Mutating a Minibinder Against a Phage Tail Protein

The starting design was a 66-residue, three-helix minibinder modelled against a phage tail protein, or possibly one domain of it.

Target sequence: MSETKINGALVAAYLASSLYPAARTAWEGKAFTPVTGQAWARLTDMPTGREPAAFGGVNPVERTGYLQIDIYHPNNTGAGPILADADKALNFYAPGLGLEYQGQRVHIRKSERSKITPETVWTGLSIHVYYTAWIFPGV

Starting binder sequence: DNFKLSEKEVDEMLAEIDKGMEEVAKLAEKGASNSELFRARVAVLAKFPEKELDELIAQLFGLHHQ

The predicted pose of the binder on its target:
């Protein structure tokens, strides 16, 4: 239940950022075909760990991870437009941003970008949005 | 489990969420507080039954796929 709610918070925040609409977003579990000439993104949730806060039964644990947003622009558009989109994402996912979905809170720790990476058809970069959430084991 | 959204249902839900989040972005441009933005985002998602929204999220991340 907690993992679904953490992912729900991440989806809701991404869509609220208005970086790209859901229709131009490649979801892990959904088929996607980019449209030539249109910028798009791929979202990947990367869970990284669970750290106990205290000893004893149902004490909360700190569940960590990051959301990877791979942004793609058509080749030969220069660096300006893709860096503007990266700025928009980094500004939205500011440290300390609180997310919530159905009672599950998720906190953004920091966000950073990769270098621009040219590919065959697309020029890309990645945004890493590091987050934490408190969860209770067994719920 | 047996409950699953069709591709069409997923697309329709995402389009409706996109439309609502676009309206939230307009509130942010007008200087809405963080509390106002949080409530507006919740309201966009609250349009959907919890079961459908949970299934959408599971299908988007490939968590629940039988």
């Amino acid at each position: 239940m907690s993992e679904t709610k953490i992912n729900g918070a991440l989806v809701a925040a991404y869509l609220a950022s208005s970086l790209y609409p859901a229709a131009r977003t490649a979801w892990e579990g959904k088929a996607f075909t980019p449209v030539t000439g249109q910028a798009w993104a791929r979202l990947t949730d990367m869970p990284t760990g669970r750290e106990p806060a205290a000893f004893g039964g149902v004490n909360p644990v700190e569940r960590t991870g990051y959301l990877q947003i791979d942004i793609y622009h058509p080749n030969n558009t220069g660096a300006g437009p893709i860096l503007a989109d990266a700025d928009k994402a980094l500004n939205f996912y500011a440290p300390g941003l609180g997310l919530e979905y159905q009672g599950q809170r998720v906190h953004i720790r920091k966000s950073e970008r990769s270098k621009i990476t040219p590919e065959t058809v697309w020029t890309g970069l990645s945004i890493h949005v590091y987050y934490t959430a408190w969860i209770f084991p067994g719920v | 489990d047996n409950f699953k959204l069709s591709e069409k249902e997923v697309d329709e839900m995402l389009a409706e969420i996109d439309k609502g989040m676009e309206e939230v972005a307009k509130l942010a441009e007008k200087g809405a507080s963080n509390s106002e933005l949080f409530r507006a985002r919740v309201a966009v998602l609250a349009k959907f039954p919890e079961k459908e929204l949970d299934e959408l999220i599971a299908q988007l991340f490939g968590l629940h796929h039988q």

The binder's first helix ran past the target's Leu15, Ala22 and Lys30, with binder Asp11 forming a salt bridge to the lysine. Its second helix touched the target's Ala16, Phe92, Glu100 and Tyr101. Its third laid Ile57 and Phe61 against the target helix bearing Asn7, while binder Leu60 made backbone hydrogen bonds with target Glu28 and Gly29. Every structure and outcome here reflects how a prediction model saw the interface, and none was measured in a laboratory.

Trial 1 introduced D11W in the first helix and was predicted to boost binding greatly. The aspartate's salt bridge gave way to a tryptophan lying against target Ala22, Ala23 and Lys30. Binder Val10 and Leu14 lost touch with that lysine, but binder Glu7 took over the salt bridge and Gln59 added a hydrogen bond to it. The broad ring probably covered more nonpolar surface while the lysine kept polar partners. This became the best design so far.

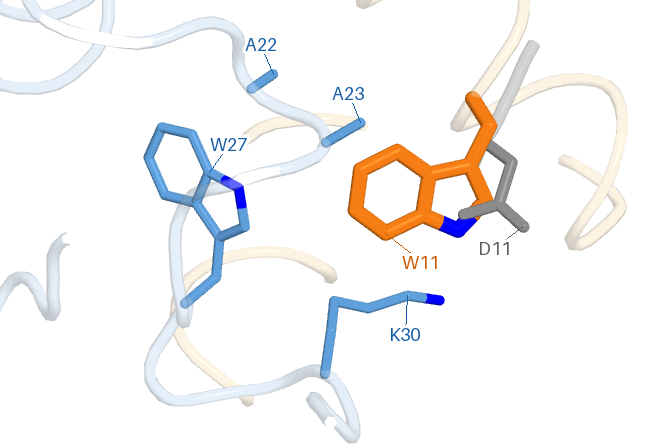
D11W beside target Ala22, Ala23, Trp27 and Lys30, with the old side chain gray, the new one orange and target residues blue. Dashes in these pictures mark polar contacts in a single prediction; only those that persist from model to model count as bonds in the text.

In trial 2, F61M gave what was expected to be a much weaker binder. The phenylalanine, in the third helix, had rested on target Asn7, Val11 and Glu28, and with methionine the model could not place the binder reliably. A flexible chain apparently could not replace the flat, rigid ring, although both are nonpolar.

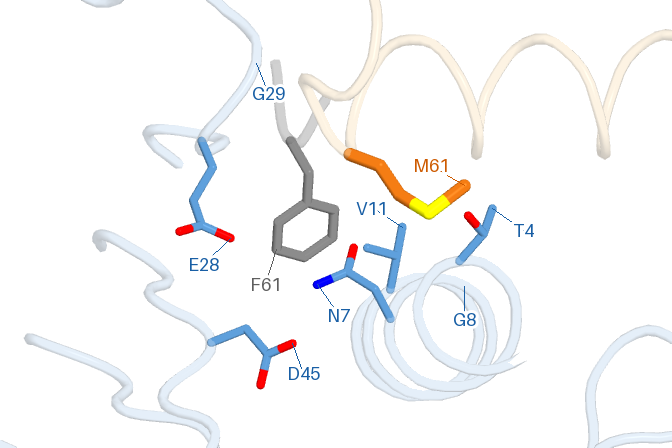
F61M with target Asn7, Gly8, Val11, Glu28 and Asp45.

N34P, in trial 3, left predicted binding about the same. Neither asparagine nor proline kept up a contact with the target from this spot early in the second helix, where proline is often tolerated. The mutation was not kept.

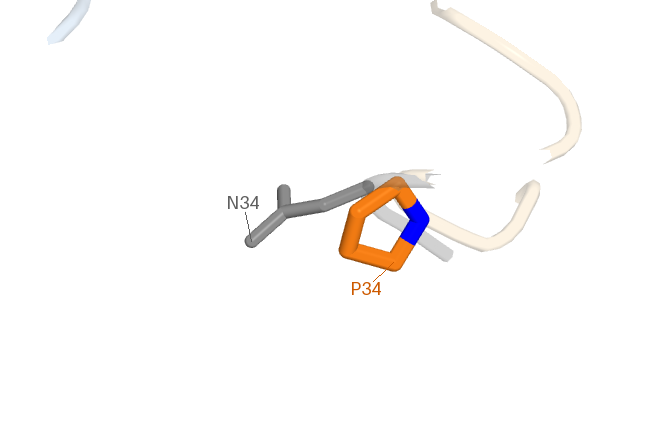
N34P, with no target residue near enough to be drawn.

Trial 4 tested D54K, which was predicted to diminish binding sharply. From the third helix, the aspartate had hydrogen-bonded to target Tyr101 and Gln102, and the lysine variant had no dependable pose. Lysine is longer, oppositely charged and unable to accept hydrogen bonds with its side chain, so it probably could not serve the same partners.

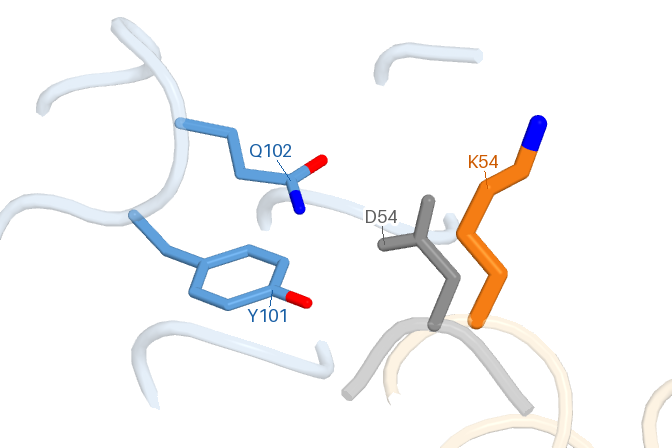
D54K with target Tyr101 and Gln102.

With L14Q in trial 5, the design was expected to be a far weaker binder. The leucine had pressed against target Ala22 from the first helix, and its replacement left the binder's position uncertain. A polar amide is likely a poor partner for an alanine methyl group, and it may also have loosened the binder's own packing.

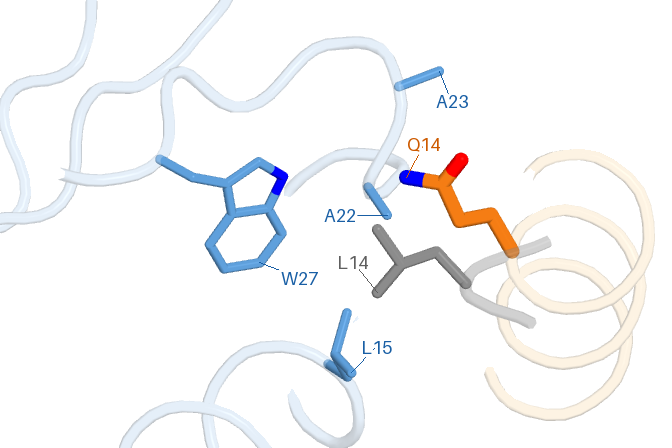
L14Q with target Leu15, Ala22, Ala23 and Trp27.

Trial 6 combined W11D with N34P and was predicted to diminish binding. Asp11 recovered its salt bridge to target Lys30 and binder Val10 touched the lysine again. Lost were the ring's contacts with target Ala22 and Ala23, and the bonds from binder Glu7 and Gln59 to Lys30. Pro34 stayed clear of the target and had been neutral alone, so removing the tryptophan was the likely cause. The design with Trp11 remained the best so far.

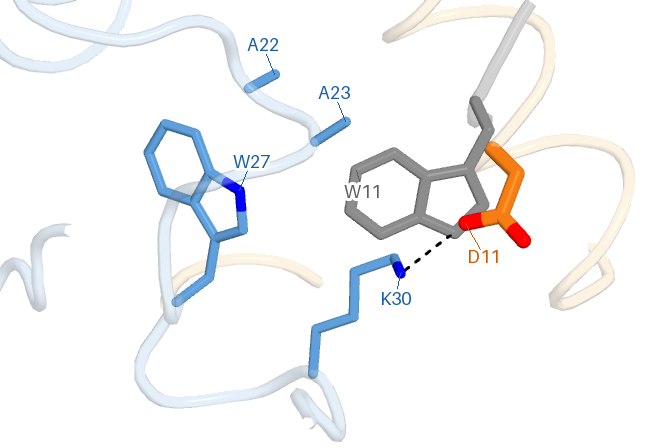
W11D with target Ala22, Ala23, Trp27 and Lys30.

The pair E7K and Q59L, in trial 7, was predicted to diminish binding severely. These binder residues had supplied a salt bridge and a hydrogen bond to target Lys30, and no trustworthy pose emerged without them. One mutation brought a like charge toward the lysine and the other removed a polar partner. Either could have been responsible.

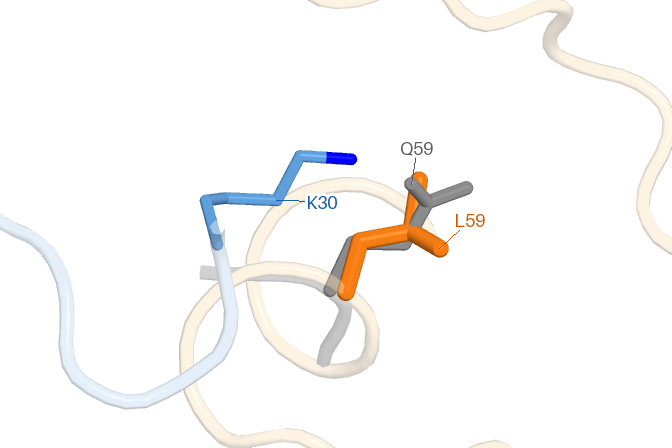
Q59L near target Lys30, with the variant laid onto the earlier design's pose.

Trial 8 made the mutation E7D, with no appreciable change in predicted binding. The shorter aspartate still formed the salt bridge with target Lys30, suggesting that charge mattered more than reach here. Glu7 was retained.

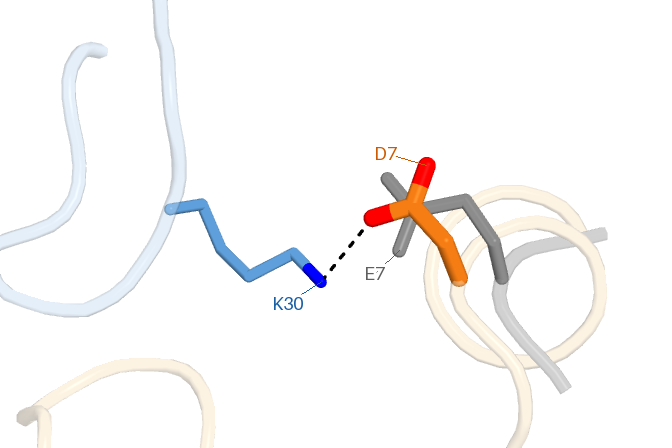
E7D with target Lys30.

A25G and L60M together, in trial 9, produced an expected weaker binder. Binder Ala25 had only grazed target Ser18, and glycine made no lasting contact. Met60 preserved the backbone hydrogen bonds to target Glu28 and Gly29 and the packing on Trp27, but touched Lys30 in place of Val11. Poorer nonpolar packing could explain the loss, as could glycine's tendency to destabilize a helix. Both mutations were dropped.

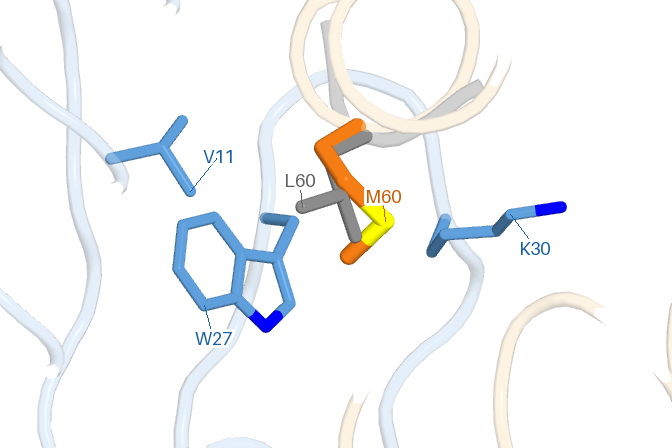
L60M with target Val11, Trp27 and Lys30.

Trial 10 paired I17Q with F61G, and predicted binding fell steeply. Binder Ile17 had leaned on target Leu15, and Phe61 on target Asn7, Val11 and Glu28. With one made polar and the other stripped of its side chain, the model found no convincing arrangement. This agreed with the methionine result at position 61, but left the effect of I17Q alone unknown.

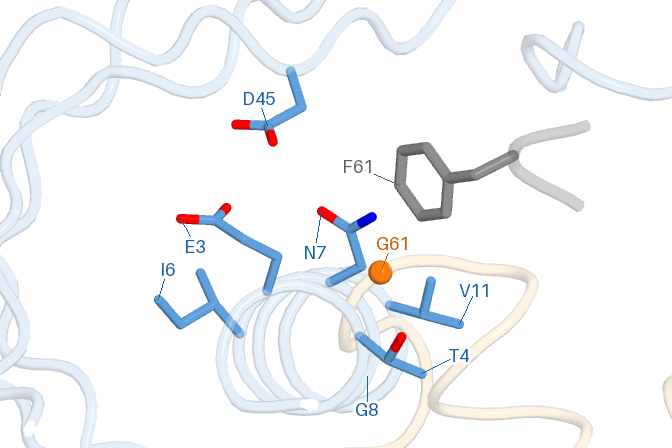
F61G with target Thr4, Asn7, Gly8, Val11 and Asp45, the variant laid onto the earlier design's pose.

The M21Q variant of trial 11 was expected to be a much weaker binder. The methionine had covered target Leu15 and Ala16, whereas glutamine hydrogen-bonded to the Leu15 backbone and touched Ser18. The binder shifted, gaining contacts through its Asp18 and Leu45 but losing those of Ile17, Phe38 and Arg41 with target Leu15, Glu100 and Ala16, respectively. The new bonds apparently did not repay the loss of nonpolar cover.

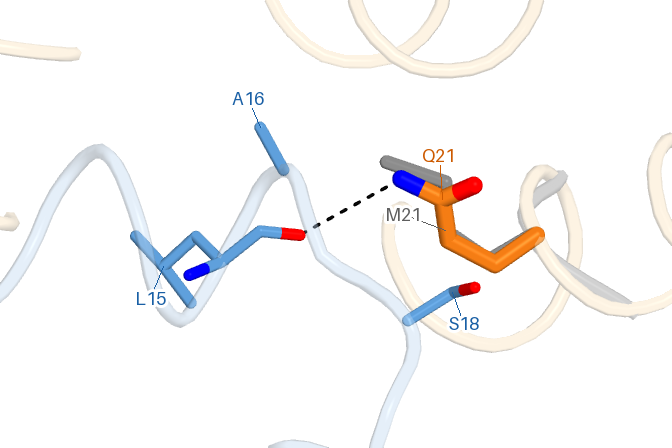
M21Q with target Leu15, Ala16 and Ser18, the old binder laid onto the new pose.

Trial 12 joined W11D to R41A and was predicted to boost binding greatly. In the second helix, Arg41 had lain against target Ala16 and Phe92, while the alanine sat on Ala12 and Ala16. The pose shifted. Asp11 replaced binder Glu7 as the salt-bridge partner of target Lys30, binder Val10 and Leu14 returned to that lysine, and binder Asp18 gained a hydrogen bond to the backbone of target Ala23. Binder Met21 left target Ala16, and binder Glu50 left target Gln102.

Because W11D restored the original residue, this variant differed from the start only by R41A, which therefore accounted for its large predicted advantage over the start. Removing a long, charged side chain probably let the second helix settle closer to the target's alanine-rich surface. This became the best design so far.

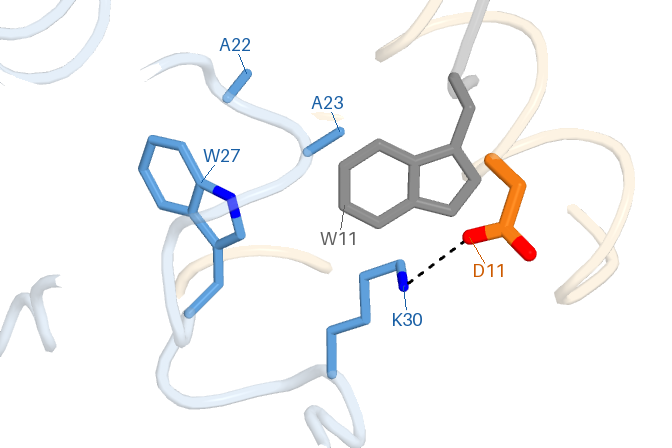
W11D with target Ala22, Ala23, Trp27 and Lys30.

In trial 13, N34P with L37A was predicted to make little difference to binding. In the new pose, binder Asn34 hydrogen-bonded to the backbone of target Asn91 and Phe92 and packed against the Phe92 ring. Proline gave up those bonds but touched Phe92 and Leu97, perhaps an even exchange. Binder position 37 only brushed target Ala16 and Phe92 with either side chain. Neither mutation was adopted.

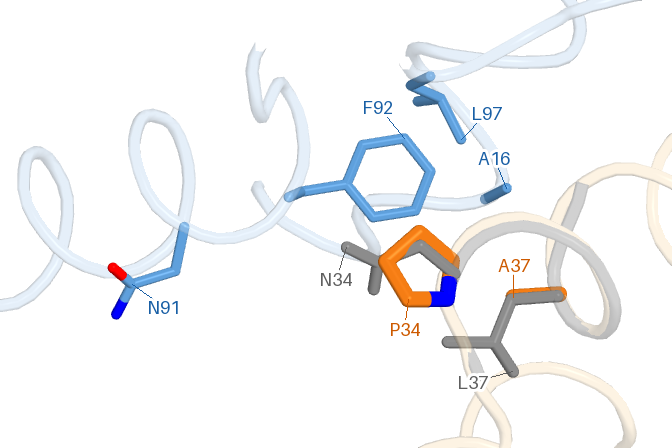
N34P and L37A with target Ala16, Asn91, Phe92 and Leu97.

Trial 14, carrying A41V and L60Q, was expected to bind about as well as the best design so far. Valine kept the contacts with target Ala12 and Ala16 and reached Leu15. Gln60 traded Trp27 packing and backbone bonds for a hydrogen bond to target Lys30. As the pose moved, binder Gly62 took up backbone bonding with target Glu28, and the first helix lost contacts with target Lys30 and Ala22. Gains and losses may have cancelled, and the pair was set aside.

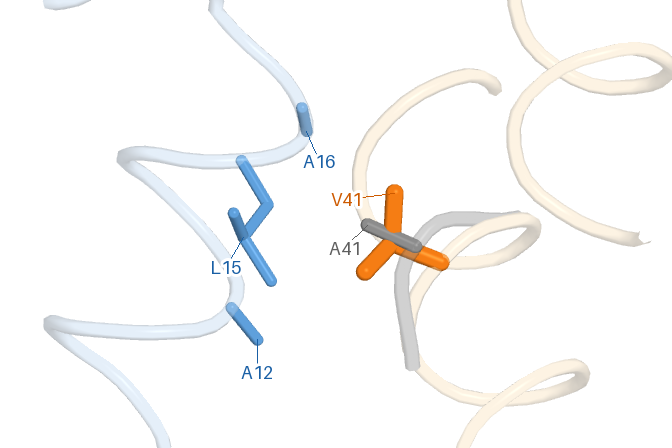
A41V with target Ala12, Leu15 and Ala16.

D18Y and F38L, in trial 15, were predicted to diminish binding greatly. Tyr18 still touched target Pro21 and Ala22 and added Leu15, but lacked the aspartate's hydrogen bonds to the backbone of Ala22 and Ala23. Binder Phe38 had spanned target Ala9, Ala12, Ala13, Leu99 and Glu100. Leucine kept Ala13 and Leu99 but otherwise turned toward Ala16, Phe92 and Leu97. Binder Leu14 also left target Ala22. Either the lost hydrogen bonds or the lost ring could explain the decline.

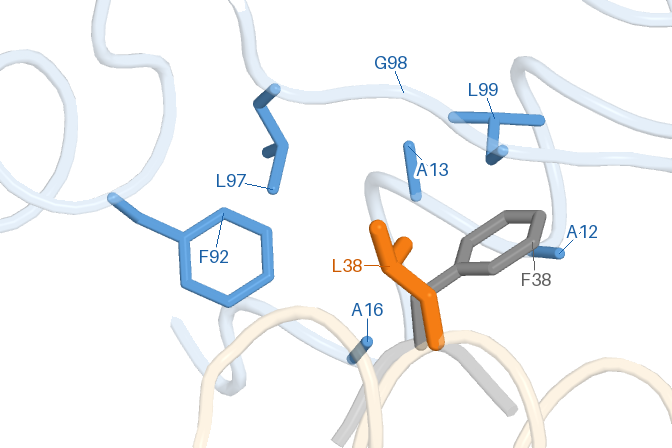
F38L with target Ala12, Ala13, Ala16, Phe92, Leu97 and Leu99.

Trial 16 brought in A41Q and I57R, yielding an expected far weaker binder. Binder Ala41 had fitted against target Ala12 and Ala16, and Ile57 against target Asn7, Gly8 and Tyr101. The variant had no reliable placement. Both mutations put longer, polar side chains into close-packed sites, so crowding or buried polar groups at either could have been the cause.

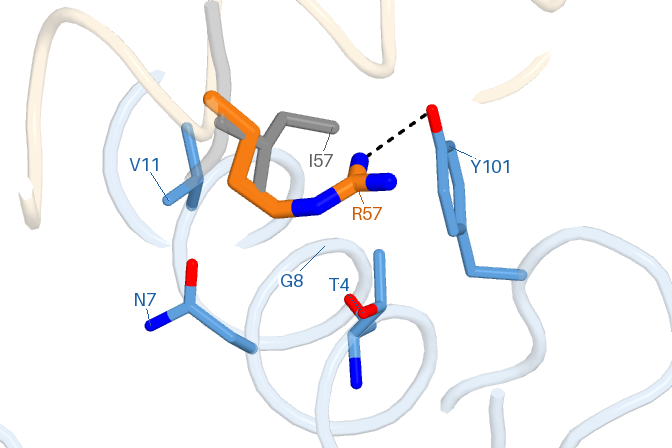
I57R with target Thr4, Asn7, Gly8, Val11 and Tyr101.

N34P alone, in trial 17, left predicted binding essentially unchanged. Proline again exchanged hydrogen bonds to the target backbone for packing on Phe92 and Leu97, and binder Leu37 also met target Phe92. The asparagine's bonds thus seemed replaceable, though Asn34 stayed in the design.

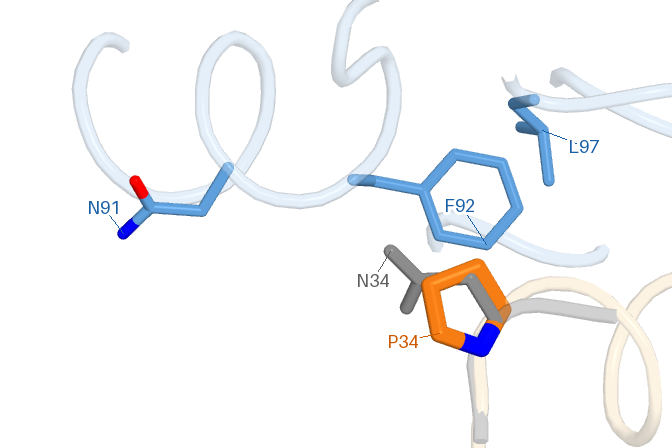
N34P with target Asn91, Phe92 and Leu97.

Trial 18 tested L45I, which was predicted neither to boost nor to diminish binding appreciably. The leucine had touched target Ala12 and Leu15 from the second helix, while isoleucine touched Tyr101. One nonpolar contact seemed able to stand in for another, and Leu45 was kept.

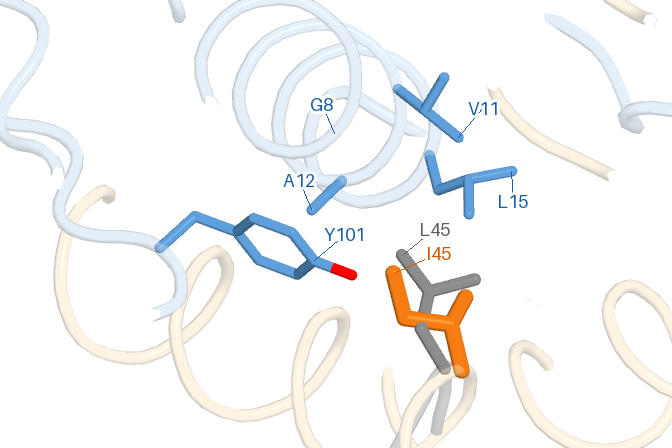
L45I with target Gly8, Val11, Ala12, Leu15 and Tyr101.

The best design overall came from trial 12. It differed from the start only by R41A, had a confidently modelled interface, and was expected to be a much stronger binder.

Final binder sequence: DNFKLSEKEVDEMLAEIDKGMEEVAKLAEKGASNSELFRAAVAVLAKFPEKELDELIAQLFGLHHQ

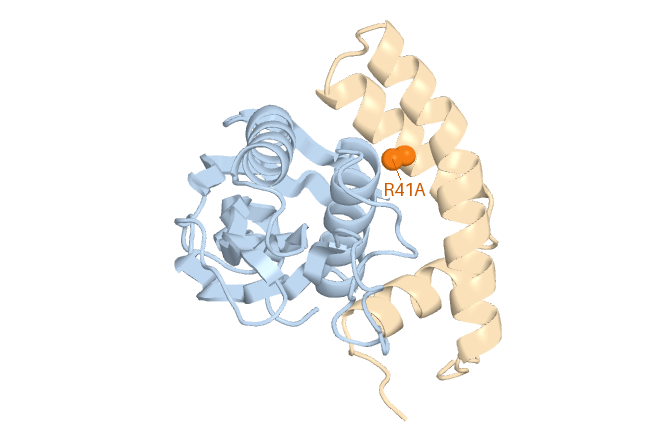
The final complex, with the target pale blue, the binder pale orange and the side chain that differs from the start as orange spheres.

For this target, the predictions favored close nonpolar packing along the helix running past its Asn7 and Ala16. Binder position 41 did best with a small side chain facing target Ala12 and Ala16: alanine far outdid arginine, and valine was tolerated in a double mutant. Nonpolar Leu14 and Met21 and aromatic Phe61 of the binder each resisted the replacement tested alone. Binder Ile17, Phe38 and Ile57 also carried packing, though they were changed only in pairs.

Around that surface, the predictions favored an acidic partner for target Lys30, from binder position 7 or 11, and hydrogen bonds from binder Asp18 to the backbone of target Ala22 and Ala23, the latter inferred from a double mutant. Tryptophan at binder position 11 helped in the starting design but was never tried with Ala41. Binder positions 34, 37 and 45 accepted the changes tested. The models argued against polar residues on the nonpolar patches, loss of the ring at binder position 61, removal of the polar partners of target Lys30 and, at least in the earlier pose, lysine in place of binder Asp54.